Researcher: An isoleucine on a helix of our target, a PD-(D/E)XK nuclease family transposase, sits among phenylalanines from a designed nanobody.

The target sequence is: MKTISLNGKDFSLKYTLRAFFVFETISGYPFQFGKMLDEFLLFYSFLLASNQELFKMEFEEFIELCENDLTLFEQFKEFILDEIKLRSQSAGNDVKKKKVTTRKRKP

The starting nanobody is: QVQLQESGGGLVQAGGSLRLSCAASGRTDSILFMGWFRQAPGKEREFVTAIFRPGGFANYADSVKGRFTISRDNAKNTAYLQMNSLKPEDTAVYYCAGLDDFGPPREEYFDYWGQGTQVTVSS

Here is the predicted structure of the unmutated complex.
Amino acid sequence: MKTISLNGKDFSLKYTLRAFFVFETISGYPFQFGKMLDEFLLFYSFLLASNQELFKMEFEEFIELCENDLTLFEQFKEFILDEIKLRSQSAGNDVKKKKVTTRKRKP
Amino acid sequence: QVQLQESGGGLVQAGGSLRLSCAASGRTDSILFMGWFRQAPGKEREFVTAIFRPGGFANYADSVKGRFTISRDNAKNTAYLQMNSLKPEDTAVYYCAGLDDFGPPREEYFDYWGQGTQVTVSS
Repeated sequence: MKTISLNGKDFSLKYTLRAFFVFETISGYPFQFGKMLDEFLLFYSFLLASNQELFKMEFEEFIELCENDLTLFEQFKEFILDEIKLRSQSAGNDVKKKKVTTRKRKP
Repeated sequence: QVQLQESGGGLVQAGGSLRLSCAASGRTDSILFMGWFRQAPGKEREFVTAIFRPGGFANYADSVKGRFTISRDNAKNTAYLQMNSLKPEDTAVYYCAGLDDFGPPREEYFDYWGQGTQVTVSS
């Protein structure tokens, strides 16, 4: 979880499947890195998903804020990269744990 | 509560154009998506298009891409569907629909429905 300030108001960023679902319902396709508009739309989707009714900014206004303060998108990119790194470490730990445990799940 | 009122249907020759309108009234601030489904005779109702009102992003069924364009005027709580290069297979009852939440483009997820308007495309 991370806090980011837009127009002097604090909003949450939470790494959730719902944020990617929100992106997909708006765009009509699943997110993939590589297109800058999609990466800004992902940022917007995270704000919608993480703040519910507290974040109600229209997309054009949001983009204008990002253009006027380049640190906003950099903060989002850093948040995403940090979360991906943590989840990659957690997945590696899960694989190592499975190697040392029996195949059957305990109740 | 939300009411959707459709207009603009009719009869047109193949290759022609029509423009549908859908005006929302009532508690419209909750509506995130507005769009259209259509039902041809003997077929299930199918998704045509929807627009995300806060961002103006639109999605289209493959069968209408490049021919149909959805737009919205949030000040009037209205969505518009411009239908160009119409084909006989576009003949259907067109239903305006609205959705209060994020959801897939499937009819069971849409909260509000118009009464439908007939579009008939003749050869």

How do they meet?

Modeller: Every structure here is predicted, and the binding outcomes are computed from those interfaces, not measured. Numbering is sequential along each chain, with no antibody scheme.

That isoleucine is target I26, surrounded by binder F33 in CDR1, F52 and F57 in CDR2, and F102 in CDR3. Binder D101 forms a salt bridge with target R18, while binder P54 and N59 hydrogen-bond to the target's backbone.

Researcher: What do D100N and P105F do in CDR3?

Modeller: They are predicted to stabilize the complex. Binder P105 has no lasting target contact, whereas F105 rests against target T25. Position 100 makes no steady contact either way. The pose shifts, and binder F102 loses its packing against target F21. The new ring may help by covering more of the helix, but removing the charge could also matter. Both changes carry forward into the parent, the best design so far.

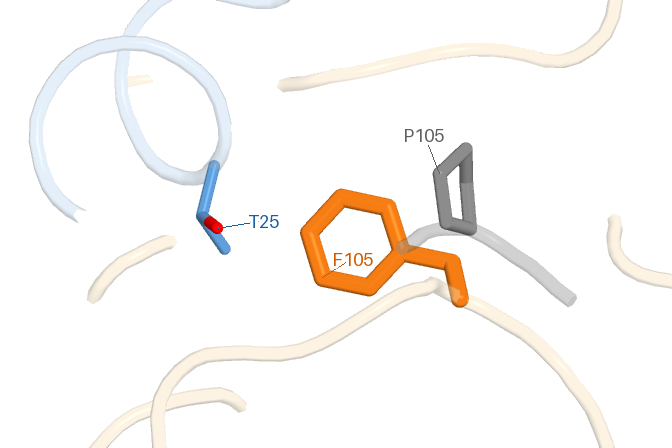
P105F beside target T25, with the old side chain gray, the new one orange and target residues blue. Here and below, any dashes link polar atoms that lie close in one sampled model; the description keeps to bonds found in a majority of the models.

Researcher: And D101E with G103N, in the same loop?

Modeller: This design is predicted to bind far more weakly than the parent. Binder D101 pairs with target R18, and G103 grazes target F21 and T25. A longer acid might misalign the salt bridge, or asparagine might crowd the helix, but the variant has no reliable pose to check.

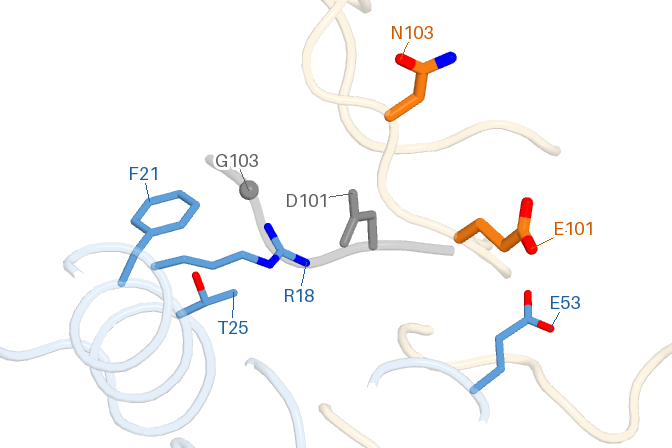
D101E and G103N laid onto the parent's pose, with target R18, F21, T25 and E53.

Researcher: What about F33L in CDR1 and F57M in CDR2?

Modeller: The pair is predicted to destabilize the complex greatly. In the parent, binder F33 lies against target T25, and F57 against target I26, L41 and F59. Both replacements remain hydrophobic, yet the binder's placement becomes uncertain, suggesting that ring shape matters at one or both positions.

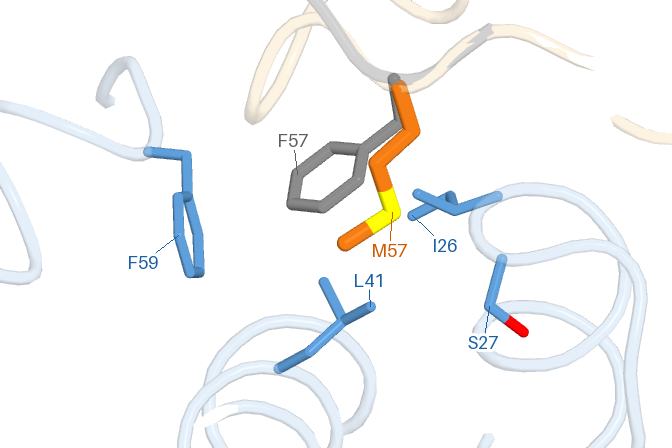
F57M laid onto the parent's pose, with target I26, S27, L41 and F59.

Researcher: How do F57Y and F102W fare?

Modeller: Much weaker binding is predicted, with no dependable pose. Binder F102 normally nestles among target V22, T25, I26 and L48. Tryptophan may be too bulky there, and tyrosine at binder position 57 brings a hydroxyl toward nonpolar neighbours.

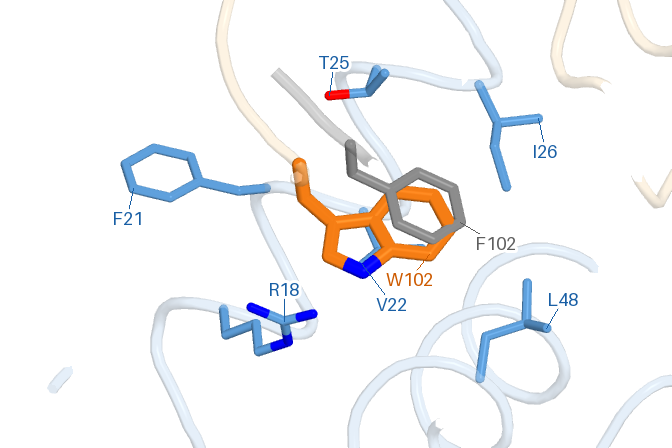
F102W with target residues including V22, T25, I26 and L48.

Researcher: What happens with P54N in CDR2 and F102Y in CDR3?

Modeller: The design is predicted to bind more weakly. Binder N54 keeps proline's backbone hydrogen bond with target F59. Binder Y102 still meets target V22, T25 and I26 but loses L48, and binder F52 loses target Y44. The added hydroxyl may disturb this hydrophobic cluster, although P54N could contribute.

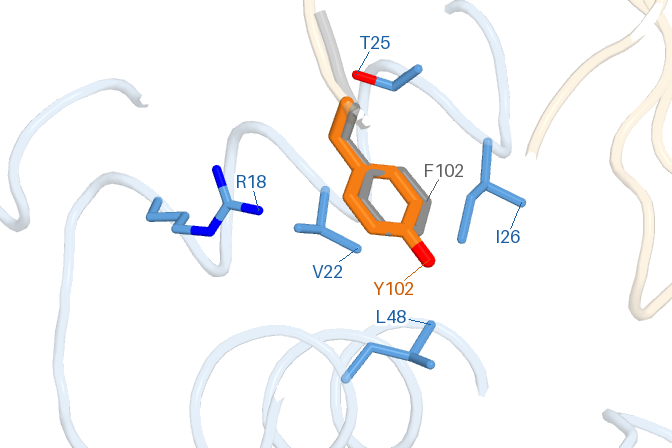
F102Y, with the parent laid onto the new pose, beside target R18, V22, T25, I26 and L48.

Researcher: And F33M with F52H?

Modeller: Together they are predicted to destabilize the complex severely. They replace the binder rings lying on target T25 and on target I26 and Y44, respectively. Methionine is more flexible and histidine more polar, so either might cover this surface poorly. The new contacts are unresolved.

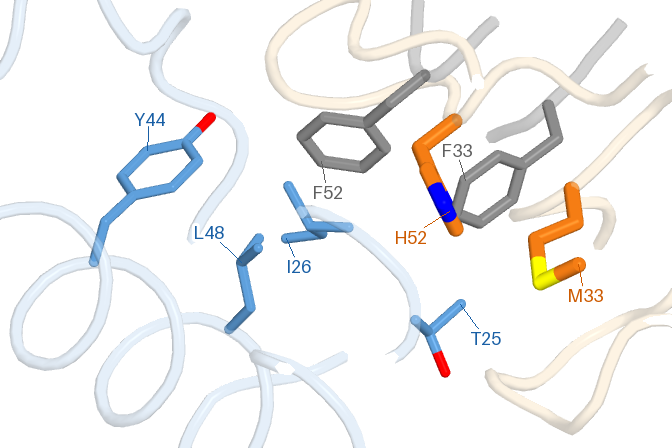
F52H and F33M with target T25, I26, Y44 and L48.

Researcher: What about the neighbouring changes F102W and G103R?

Modeller: This design is predicted to bind much more weakly. Both enlarge CDR3 where the parent already lies close to target T25 and its helix. Crowding is plausible, though no trustworthy pose shows it.

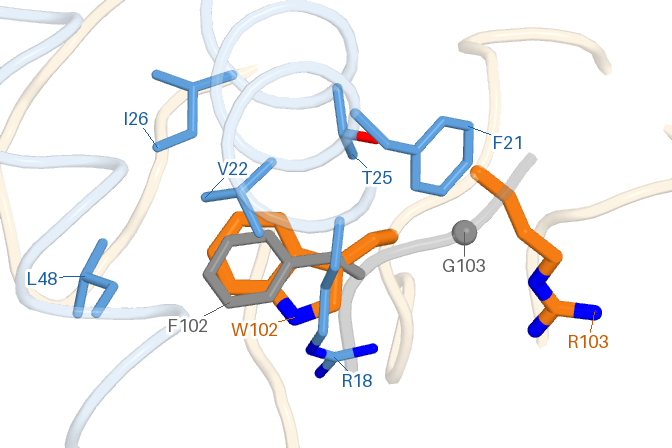
F102W and G103R with target R18, F21, V22, T25, I26 and L48.

Researcher: And F102W paired with F105H?

Modeller: A large destabilization is predicted, and the placement is uncertain. Histidine replaces the binder phenylalanine resting on target T25. Every design containing F102W fares badly, which casts suspicion on tryptophan's bulk, but none isolates it.

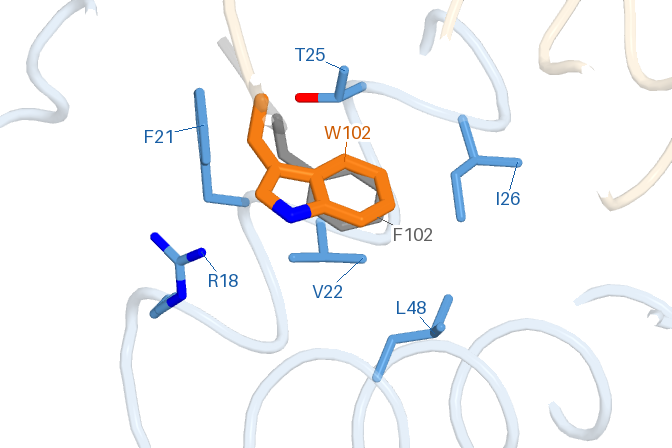
F102W near target R18, F21, V22, T25, I26 and L48.

Researcher: In CDR2, what do G55L and N59K do?

Modeller: They are predicted to weaken binding sharply. Binder G55 just brushes target F59, while binder N59 hydrogen-bonds to the backbone of target T25 and I26. Leucine may strain the loop, and lysine may be too long to reproduce the amide's bonds. The variant's own contacts are unclear.

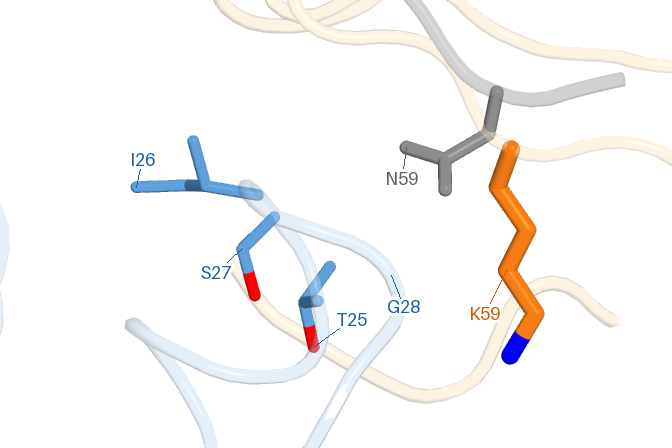
N59K with target T25, I26, S27 and G28.

Researcher: How about F102R and P104M in CDR3?

Modeller: The complex is predicted to be far less stable, with no well-defined pose. Arginine would bring charge into the largely hydrophobic patch that binder F102 occupies. Binder P104 only skims target F21, but its rigidity may support the loop.

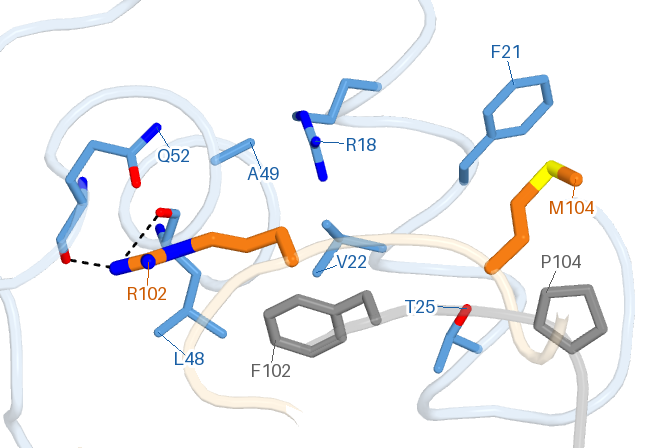
F102R and P104M with target residues including F21, V22, T25 and L48.

Researcher: What follows from F57I and F102L?

Modeller: The nanobody is predicted to bind far more weakly and cannot be placed reliably. Both parent rings contact target I26. Smaller, branched side chains may fail to span from there to target L41 and F59, or to V22 and L48.

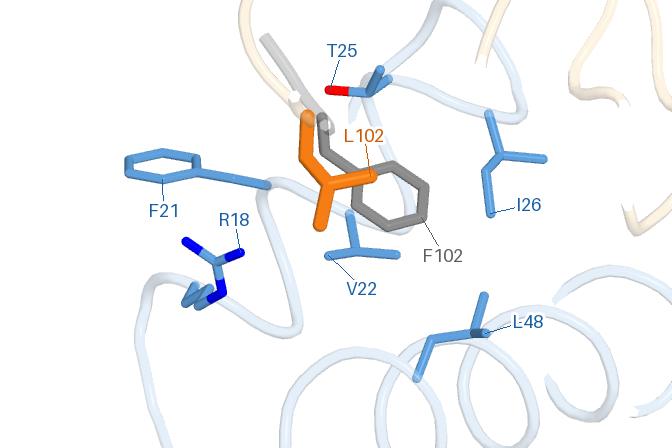
F102L with target R18, F21, V22, T25, I26 and L48.

Researcher: And P54N with D101G?

Modeller: These changes are predicted to destabilize the complex greatly, leaving its arrangement uncertain. Glycine cannot form binder D101's salt bridge with target R18. Since binder N54 preserves the backbone bond to target F59 in the F102Y design, losing the acid is the likelier cause, though unproven.

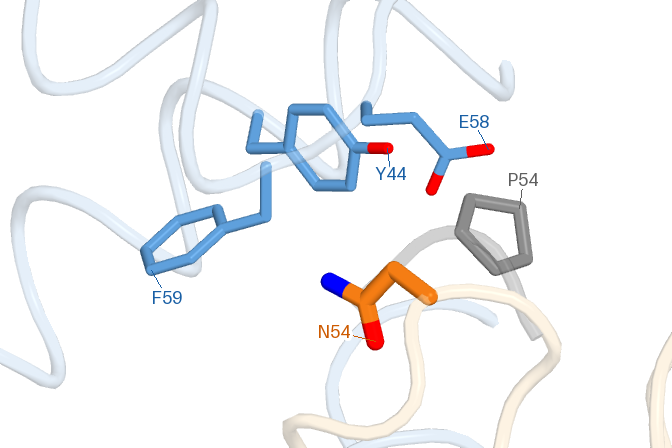
P54N with target Y44, E58 and F59.

Researcher: What about P54F and F102G?

Modeller: Binding is predicted to be much weaker. In a shifted pose, binder F54 keeps the bond to target F59, adds a backbone hydrogen bond to Y44 and leans on K56. Binder D29 and R72 gain salt bridges with target K56 and E58, and binder F52 reaches target L48. However, binder G102 scarcely meets the helix, and binder N59 loses its bond to target I26. The gains apparently cannot offset these losses.

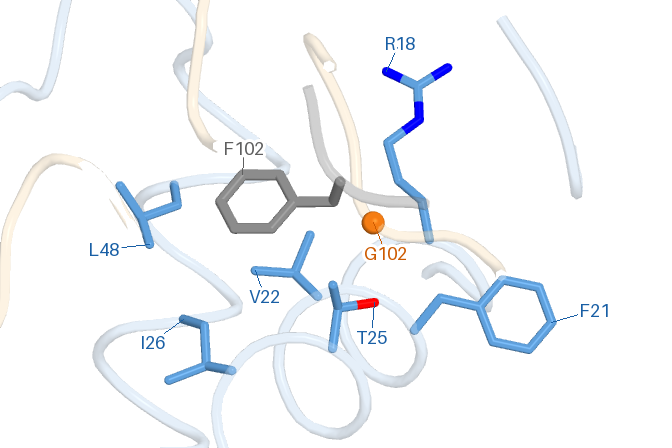
F102G with target R18, F21, V22, T25, I26 and L48.

Researcher: How do F52G and F57H affect CDR2?

Modeller: They are predicted to destabilize the complex heavily. Glycine removes the binder ring against target I26 and Y44, while histidine offers a smaller, polar ring to target I26, L41 and F59. Lost hydrophobic coverage is a reasonable inference, with no firm pose to confirm it.

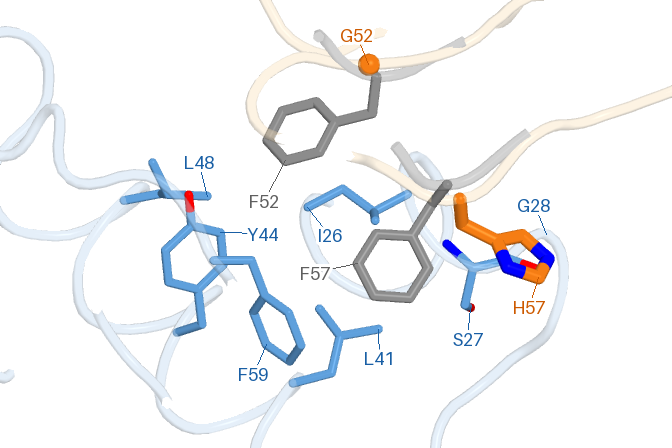
F57H and F52G laid onto the parent's pose, near target I26, L41, Y44 and F59.

Researcher: And F52K with F57L?

Modeller: This design too is predicted to bind far more weakly, and its contacts are undetermined. Lysine could bury a charge beside target I26, and leucine lacks the broad face that binder F57 presents.

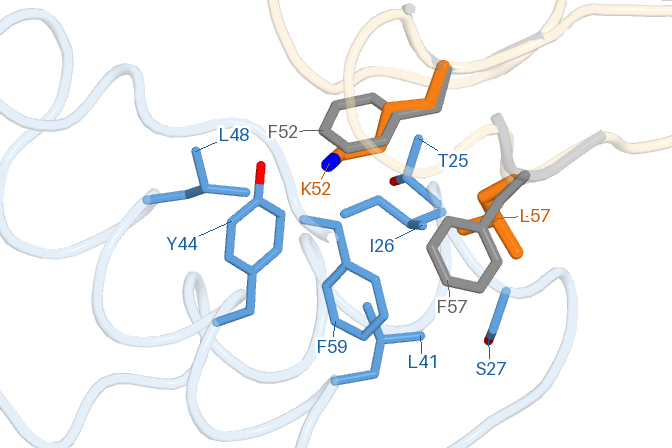
F57L and F52K laid onto the parent's pose, near target I26, L41, Y44 and F59.

Researcher: What do L32Y in CDR1 and P54M in CDR2 do?

Modeller: The design is predicted to bind more tightly. Binder L32 has no persistent contact, whereas Y32 lightly touches target K56. Binder M54 packs against that lysine, perhaps along its hydrocarbon stem, and retains the backbone bond to target F59. Binder framework residue R72 also gains a salt bridge with target E58. Both changes join the parent, sharing the credit.

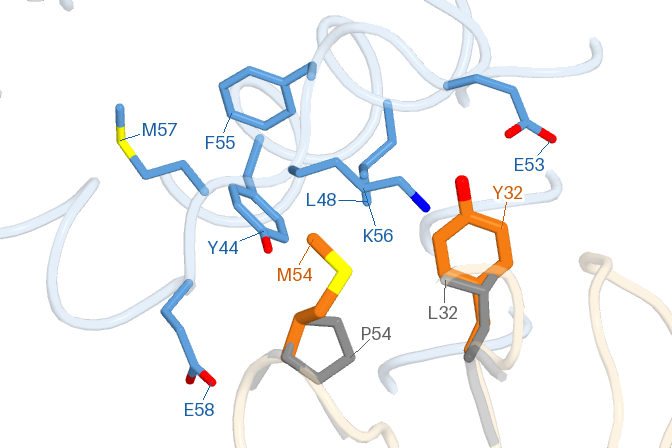
P54M and L32Y with target residues including Y44, K56, M57 and E58.

Researcher: What about reverting with M54P, alongside D111S in CDR3?

Modeller: Predicted binding is essentially unchanged. Binder P54 keeps the bond to target F59 but loses methionine's packing on K56. The salt bridge from binder R72 to target E58 disappears, while one from binder D29 to target K56 appears, possibly compensating. Binder position 111 makes no steady contact either way. Methionine therefore seems dispensable in this setting, but the parent keeps M54 and D111.

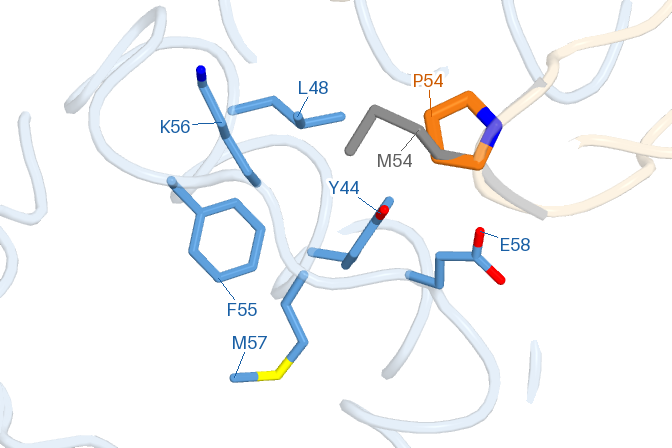
M54P with target residues including Y44, K56, M57 and E58.

Researcher: Which design is best overall?

Modeller: The one carrying L32Y, P54M, D100N and P105F. It has a confidently modelled interface and is predicted to bind far more tightly than the start.

Its sequence is: QVQLQESGGGLVQAGGSLRLSCAASGRTDSIYFMGWFRQAPGKEREFVTAIFRMGGFANYADSVKGRFTISRDNAKNTAYLQMNSLKPEDTAVYYCAGLNDFGPFREEYFDYWGQGTQVTVSS

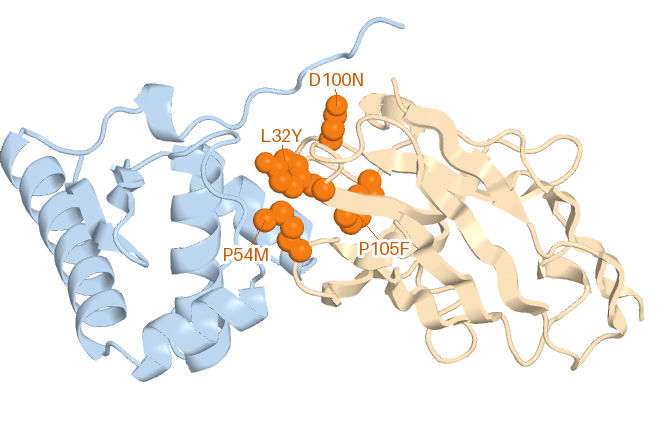
The final complex, with the target pale blue, the binder pale orange and side chains differing from the start as orange spheres.

Researcher: So what does this target want from a binder?

Modeller: The predictions favor phenylalanines at binder positions 33, 52, 57 and 102, covering target I26 and its neighbours, with F105 extending that cover over target T25. Around them, they favor short polar side chains: binder D101 for target R18, and binder N59 for the backbone of target I26. Binder position 54 bonds to target F59 through its backbone and accepts proline or methionine, while target K56 and E58 offer further contacts.

Because the changes come in pairs, these individual preferences remain inferences. The predictions argue against shrinking, enlarging or adding polarity to the central rings, altering D101 or N59, and putting bulk at binder G55 or G103.